The target is a BetR domain protein from Mammaliicoccus.

Target sequence: MHPNKLKSQMALKEISVNELLDLINKKGIKMSRNSFYRRMNKVHEFDRAEILAIVDTLKLSEKEMLDIFFKQ

Starting nanobody binder, numbered sequentially along the chain: QVQLQESGGGLVQPGGSLRLSCAASGYSSYIAWDNWVRQAPGEGREWVSGITELFNSTYYADSVKGRFTIARDNVKNTLYLLMDSLKSDDTAVYYCARYDIGRYNPGDYDYWGQGTQVTVSS

Co-folded model of the target and the binder:
């Protein structure tokens, strides 16, 4: 995954890390700030449910989703 | 683990049609990007078509646009490739292949089928 591309989408949509986490937790995704940054630092991978919640929250297109989460 | 099994290959005349199927079984915790990939004798692998699980958007190589149709049946967990207006250049072994989106795997598909032979001969 490409952390800088995710950060760019968050900035474009004017959504902070805390706001993103609040919104995805309301969708049933259990993710702390620490867990989020472990994924951004590639220590752990985003799974299906986490990616789906981020895509829905940020209103990402398929191209944007693939640009962020597919390959390095 | 996901297992993929192709079927529906065979011998067909130029201009003919064929439908390939790929049955998927098993489990993955990632979003699927399902693909058809072919390999002609003595050649490298060529990507043919893809479809994503989330958006169901379809993608085609220029060599097959307008002739091939990819589809996914989520109830049967089966991927299809409907091939029309077949040419001799379409002769190849056809594989279904899946990417797990978000999984760290540089440079290759996460799962492959065993392949099904398609032969287009006059």

Every structure and binding outcome described here is predicted by computation, and none has been measured in a laboratory.

## Trial 1: F55N

The starting design is the first incumbent. It cannot be placed reliably on the target, so the contacts of its CDR2 residue F55 are unknown. Would F55N make predicted binding worse or better?

Prediction: Worse.

The variant has no reliable placement either. Exchanging an aromatic ring for a small polar amide may remove useful hydrophobic surface.

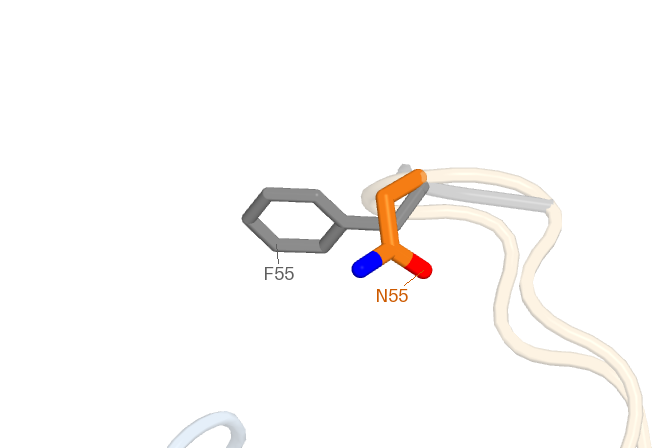
F55N, with the old binder laid onto the new pose, the old side chain gray and the new one orange; target residues, blue in close-ups, are too distant to appear. Each close-up shows one of several predicted models, with close polar atoms joined by dashes; the text goes by what most predictions agree on, which may be fewer bonds.

## Trial 2: E53D

Binder E53, in CDR2, has no established partner. Is modelled binding preserved, improved or reduced following E53D?

Prediction: Reduced.

The pose remains uncertain. Aspartate keeps the negative charge but is one carbon shorter, so reach may matter here.

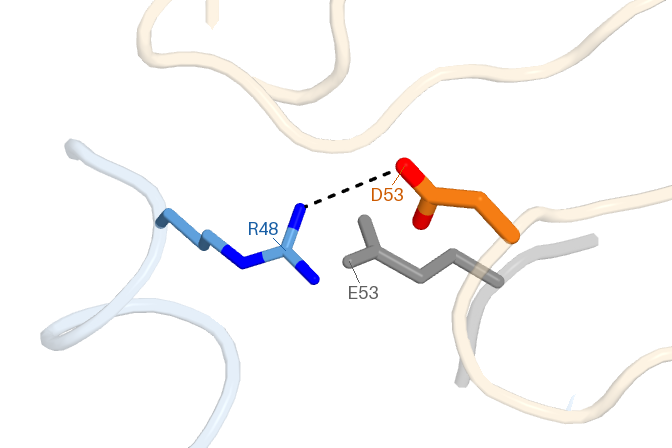
E53D, shown with target R48.

## Trial 3: W33E

What binder W33, in CDR1, touches is unresolved. Is the W33E variant predicted to bind more tightly than the incumbent?

Prediction: No, less tightly.

No dependable contacts emerge. The mutation replaces a large ring system with a charge that is costly to bury, which could account for the loss.

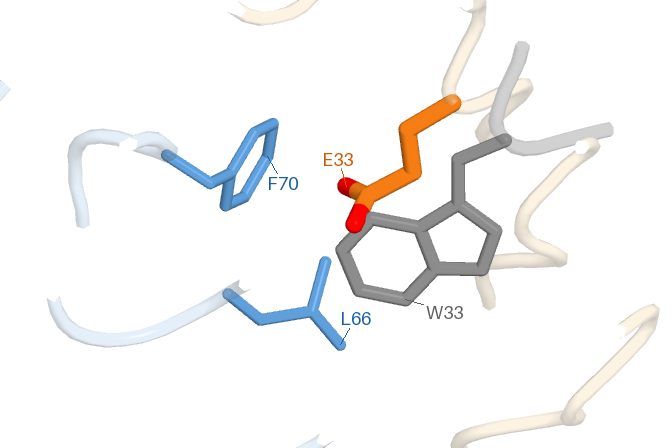
W33E, shown with target L66 and F70.

## Trial 4: Y30A

Binder Y30 also lies in CDR1, with its partners unknown. Does the Y30A variant lose or gain predicted affinity relative to the incumbent?

Prediction: It loses affinity.

Alanine lacks both the ring and the hydroxyl of tyrosine. Either might contribute, but the complex is too uncertain to say which.

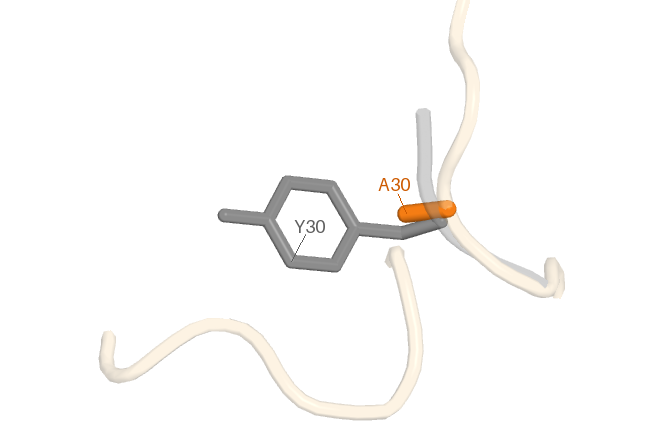
Y30A, with the old binder laid onto the new pose and no target residue near enough to draw.

## Trial 5: S57R

No contacts can be assigned to binder S57, in CDR2. What would you expect if S57R were applied?

Prediction: Expect weaker binding.

The variant also lacks a trustworthy pose. A long, charged arginine may be hard to fit in place of a small serine.

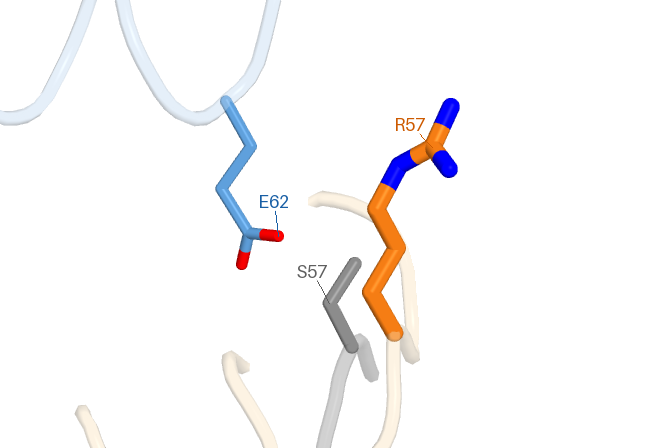
S57R, shown with target E62.

## Trial 6: G102Y

Binder G102 sits in CDR3, and its position against the target is unsettled. Would G102Y make modelled binding worse or better?

Prediction: Worse.

There are no reliable contacts to explain this. Glycine allows tight turns and close backbone approach, either of which tyrosine could hinder.

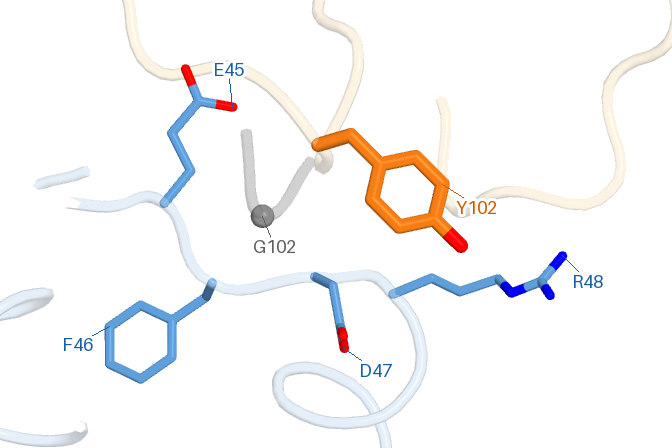
G102Y, with the old binder laid onto the new pose, shown with target E45, F46, D47 and R48.

## Trial 7: Y104F

Binder Y104, in CDR3, has no known partners in the starting design. Is predicted binding preserved, improved or reduced following Y104F?

Prediction: Improved.

The binder now adopts a credible pose. Its F104 rests against target loop residues K42, H44 and E45, with a backbone hydrogen bond to E45. Only a hydroxyl is removed, so the ring may settle more easily without a polar group to accommodate. Y104F is carried forward.

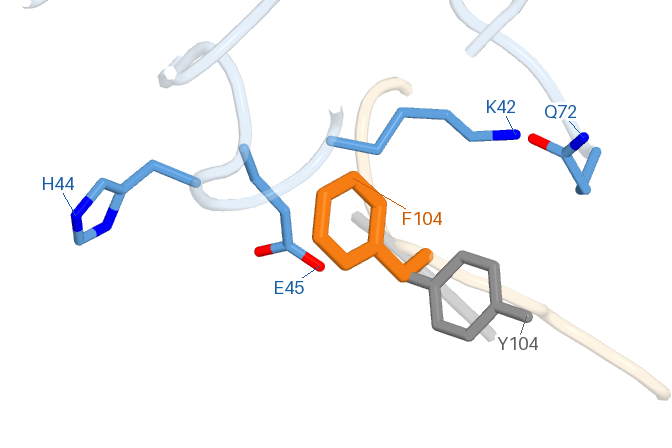
Y104F, shown with target K42, H44, E45 and Q72.

## Trial 8: Y30R

In the new incumbent, binder Y30 lies against target E45 and hydrogen-bonds to it. Is the Y30R variant predicted to bind more tightly?

Prediction: No, far less tightly.

The binder can no longer be placed with confidence. Arginine might seem a natural partner for glutamate, but the losses with both alanine and arginine suggest that this site favors tyrosine's shape and hydroxyl.

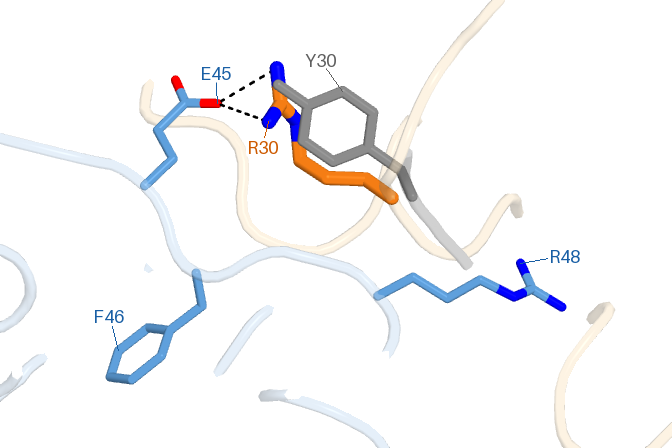
Y30R, shown with target E45, F46 and R48.

## Trial 9: E53D

With F104 in place, binder E53 forms a salt bridge with R48 on a target helix. Does E53D lose or gain computed affinity in this background?

Prediction: It loses affinity.

The pose becomes uncertain. The result agrees with trial 2, and a plausible reason is that the shorter aspartate cannot comfortably reach target R48.

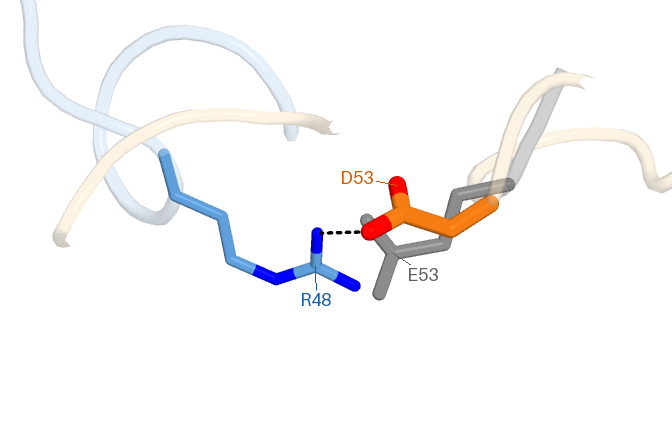
E53D, shown with target R48.

## Trial 10: L54V

Binder L54, in CDR2, sits against the helical target residues L52 and V55. What would you expect from L54V?

Prediction: Expect stronger binding.

Binder V54 still touches target L52 but no longer V55, so added contact does not explain the gain. Perhaps the compact hydrophobic side chain lets the loop sit more comfortably against the helix. L54V joins Y104F in the incumbent.

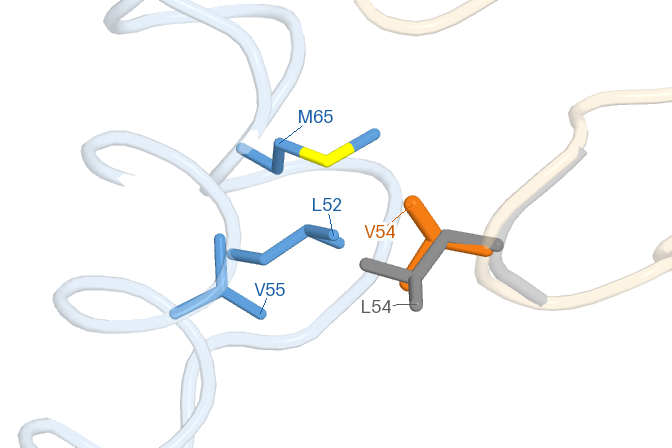
L54V, shown with target L52, V55 and M65.

## Trial 11: T52R

Binder T52, in CDR2, nestles against E62 on a target helix and forms a hydrogen bond with it. Would T52R make predicted binding worse or better?

Prediction: Far worse.

No dependable pose remains. Although its charge complements the glutamate, arginine is probably too long for the space that threonine occupies.

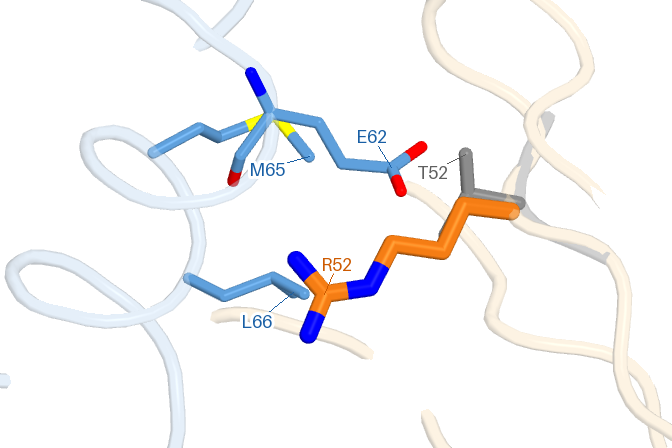
T52R, with the variant laid onto the earlier design's pose, shown with target E62, M65 and L66.

## Trial 12: S29N

Binder S29, in CDR1, shares a backbone-to-backbone hydrogen bond with target R48. Is modelled binding preserved, improved or reduced following S29N?

Prediction: Improved.

Binder N29 keeps that bond and also touches and hydrogen-bonds to target loop residue D47. The amide likely reaches a partner that serine's shorter side chain cannot. The incumbent now carries S29N, L54V and Y104F.

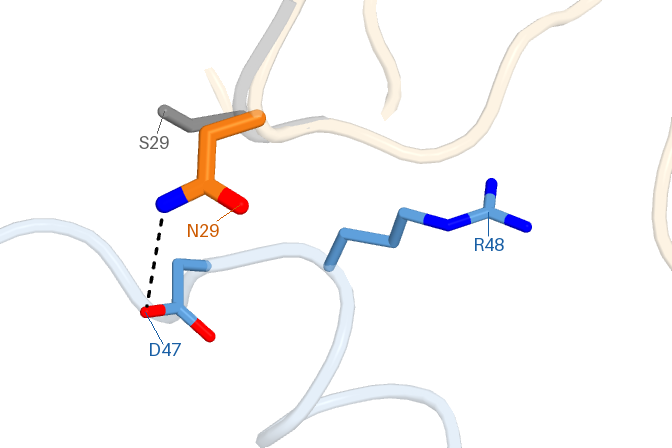
S29N, shown with target D47 and R48.

## Trial 13: T52K

Binder T52 still has its close contact and hydrogen bond with target E62. Is the T52K variant predicted to bind more tightly than the incumbent?

Prediction: No, far less tightly.

As with arginine, the placement becomes unreliable. A positive charge on a long side chain appears to be a poor substitute for a small residue that hydrogen-bonds at close range.

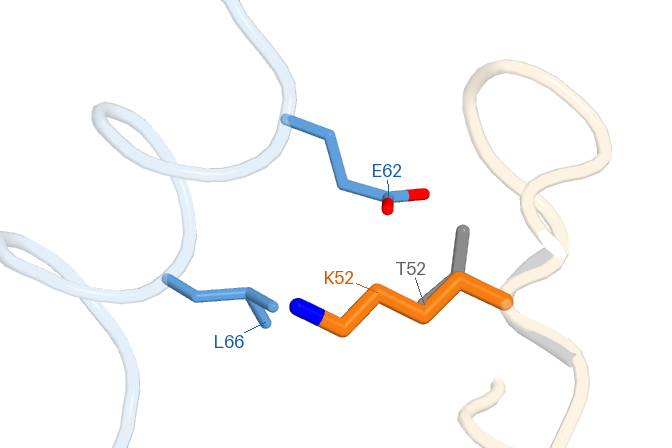
T52K, with the variant laid onto the earlier design's pose, shown with target E62 and L66.

## Trial 14: D34M

Binder D34, in CDR1, makes no consistent contact with the target. Does the D34M variant lose or gain predicted affinity?

Prediction: Neither, to any clear degree.

Binder M34 finds no lasting partner either, which may be why exchanging an acid for a hydrophobic residue matters so little. The incumbent keeps D34.

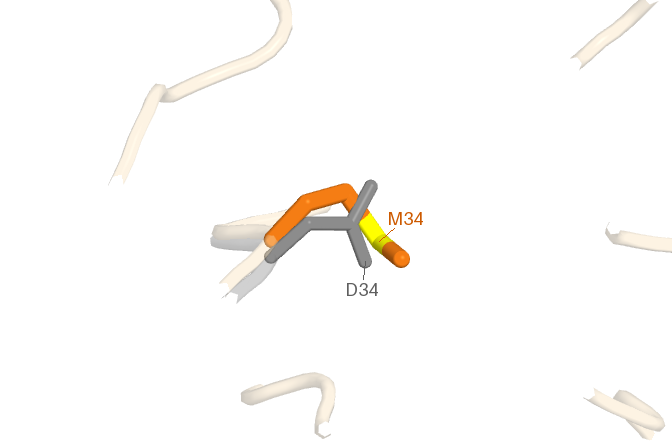
D34M, with no target residue near enough to draw.

## Trial 15: S57Q

In the incumbent, binder S57 hydrogen-bonds to target E62. What would you expect if S57Q were applied?

Prediction: Expect roughly unchanged binding.

Binder Q57 leans against E62 without the hydrogen bond, so the new packing may offset that loss. The position seems to accept a neutral polar replacement, whereas arginine fares worse in the starting background. S57 stays.

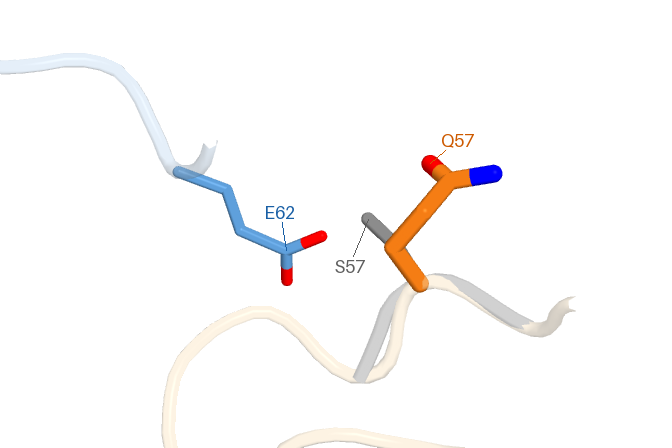
S57Q, shown with target E62.

## Trial 16: T52Y

Binder T52 engages target E62 through packing and a hydrogen bond. Would T52Y make computed binding worse or better?

Prediction: Worse.

Binder Y52 touches target E62 and L66, but the hydrogen bond disappears and binder W33 loses its own contact with L66. The ring seems to crowd out its neighbor, consistent with all three larger replacements faring worse than threonine.

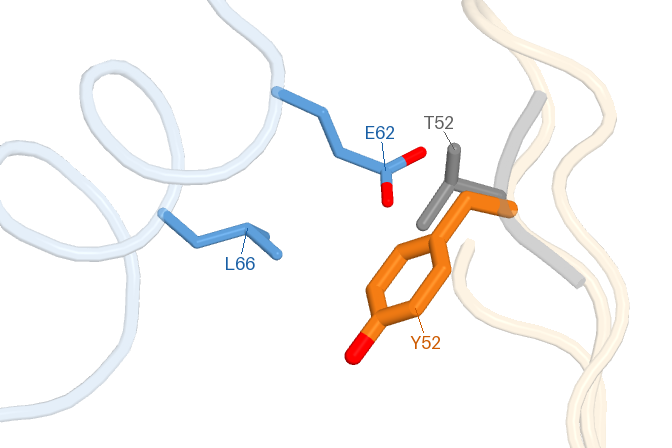
T52Y, shown with target E62 and L66.

## Trial 17: R103T

Binder R103, in CDR3, only grazes target E45. Is predicted binding preserved, improved or reduced following R103T?

Prediction: Roughly preserved.

Binder T103 brushes E45 just as lightly. The arginine's charge apparently contributes little despite the nearby acid. The incumbent retains R103.

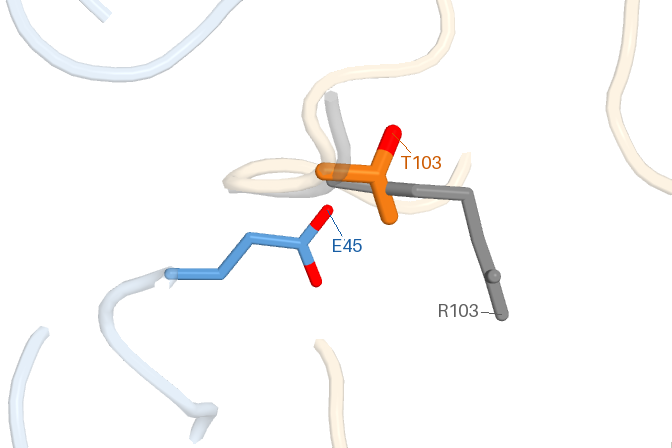
R103T, shown with target E45.

## Trial 18: Y99V

Binder Y99, in CDR3, rests against target loop residue F70. Is the Y99V variant predicted to bind more tightly than the incumbent?

Prediction: No, less tightly.

Binder V99 still touches F70, so a lost partner does not explain the result. A broad aromatic ring probably covers the phenylalanine better than a small branched side chain does. Y99 stays.

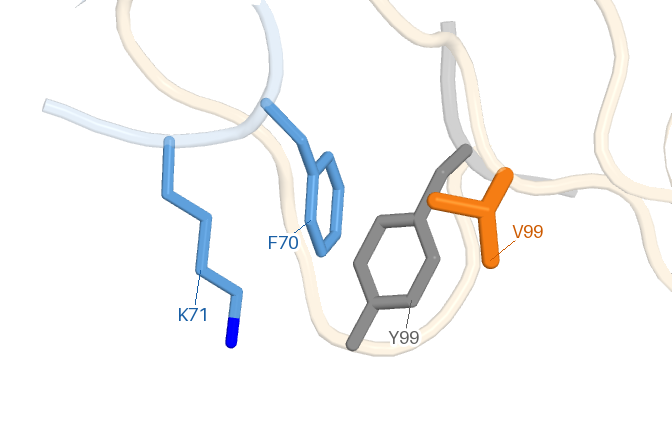
Y99V, shown with target F70 and K71.

## The final design

The best design overall carries S29N, L54V and Y104F. Its predicted binding is far better than that of the starting design, and its interface is modelled with moderate confidence.

Final sequence: QVQLQESGGGLVQPGGSLRLSCAASGYSNYIAWDNWVRQAPGEGREWVSGITEVFNSTYYADSVKGRFTIARDNVKNTLYLLMDSLKSDDTAVYYCARYDIGRFNPGDYDYWGQGTQVTVSS

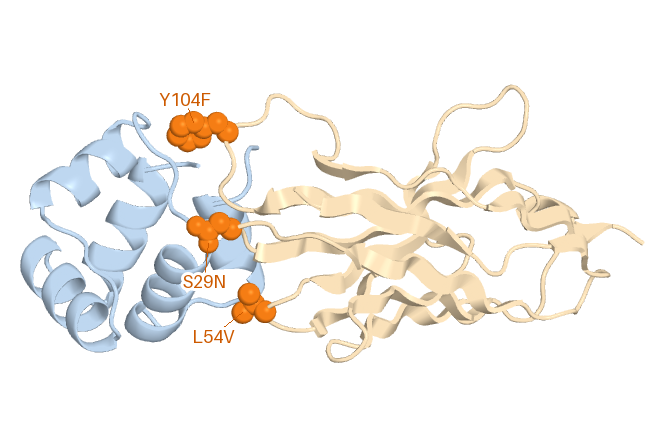
The whole final complex, with the target pale blue, the binder pale orange and the side chains that differ from the start as orange spheres.

## What this target wants from a binder

The predictions favor hydrophobic side chains across the target's nonpolar surface. Binder I31 meets target R48, I51 and L52, while binder F55 meets target V55, S61, E62 and M65. Binder W33, Y99 and I101 together cover target L66, F69 and F70. Aromatic residues outperform the replacements tried at binder positions 33, 55 and 99. Valine is preferred to leucine at 54, and phenylalanine to tyrosine at 104, beside target K42, H44 and E45.

Polar contacts appear to depend on reach. The predictions favor asparagine at binder position 29 for target D47, tyrosine at 30 for target E45, and glutamate at 53 for target R48. Binder T52, S57 and Y59 all hydrogen-bond to target E62, though glutamine serves about as well at 57. Glycine is preferred to tyrosine at binder position 102, where the backbone bonds to that of target F69. The roles of binder I31, Y59 and I101 rest on modelled contacts alone, since no trial changes them.

The predictions argue most strongly against long, positively charged residues at binder position 52 and arginine at 30, even though both positions face acids. They also disfavor a bulky ring at 52, a shorter acid at 53 and arginine at 57. Binder positions 34 and 103 have little contact with the target and tolerate the mutations tried, with no clear predicted gain.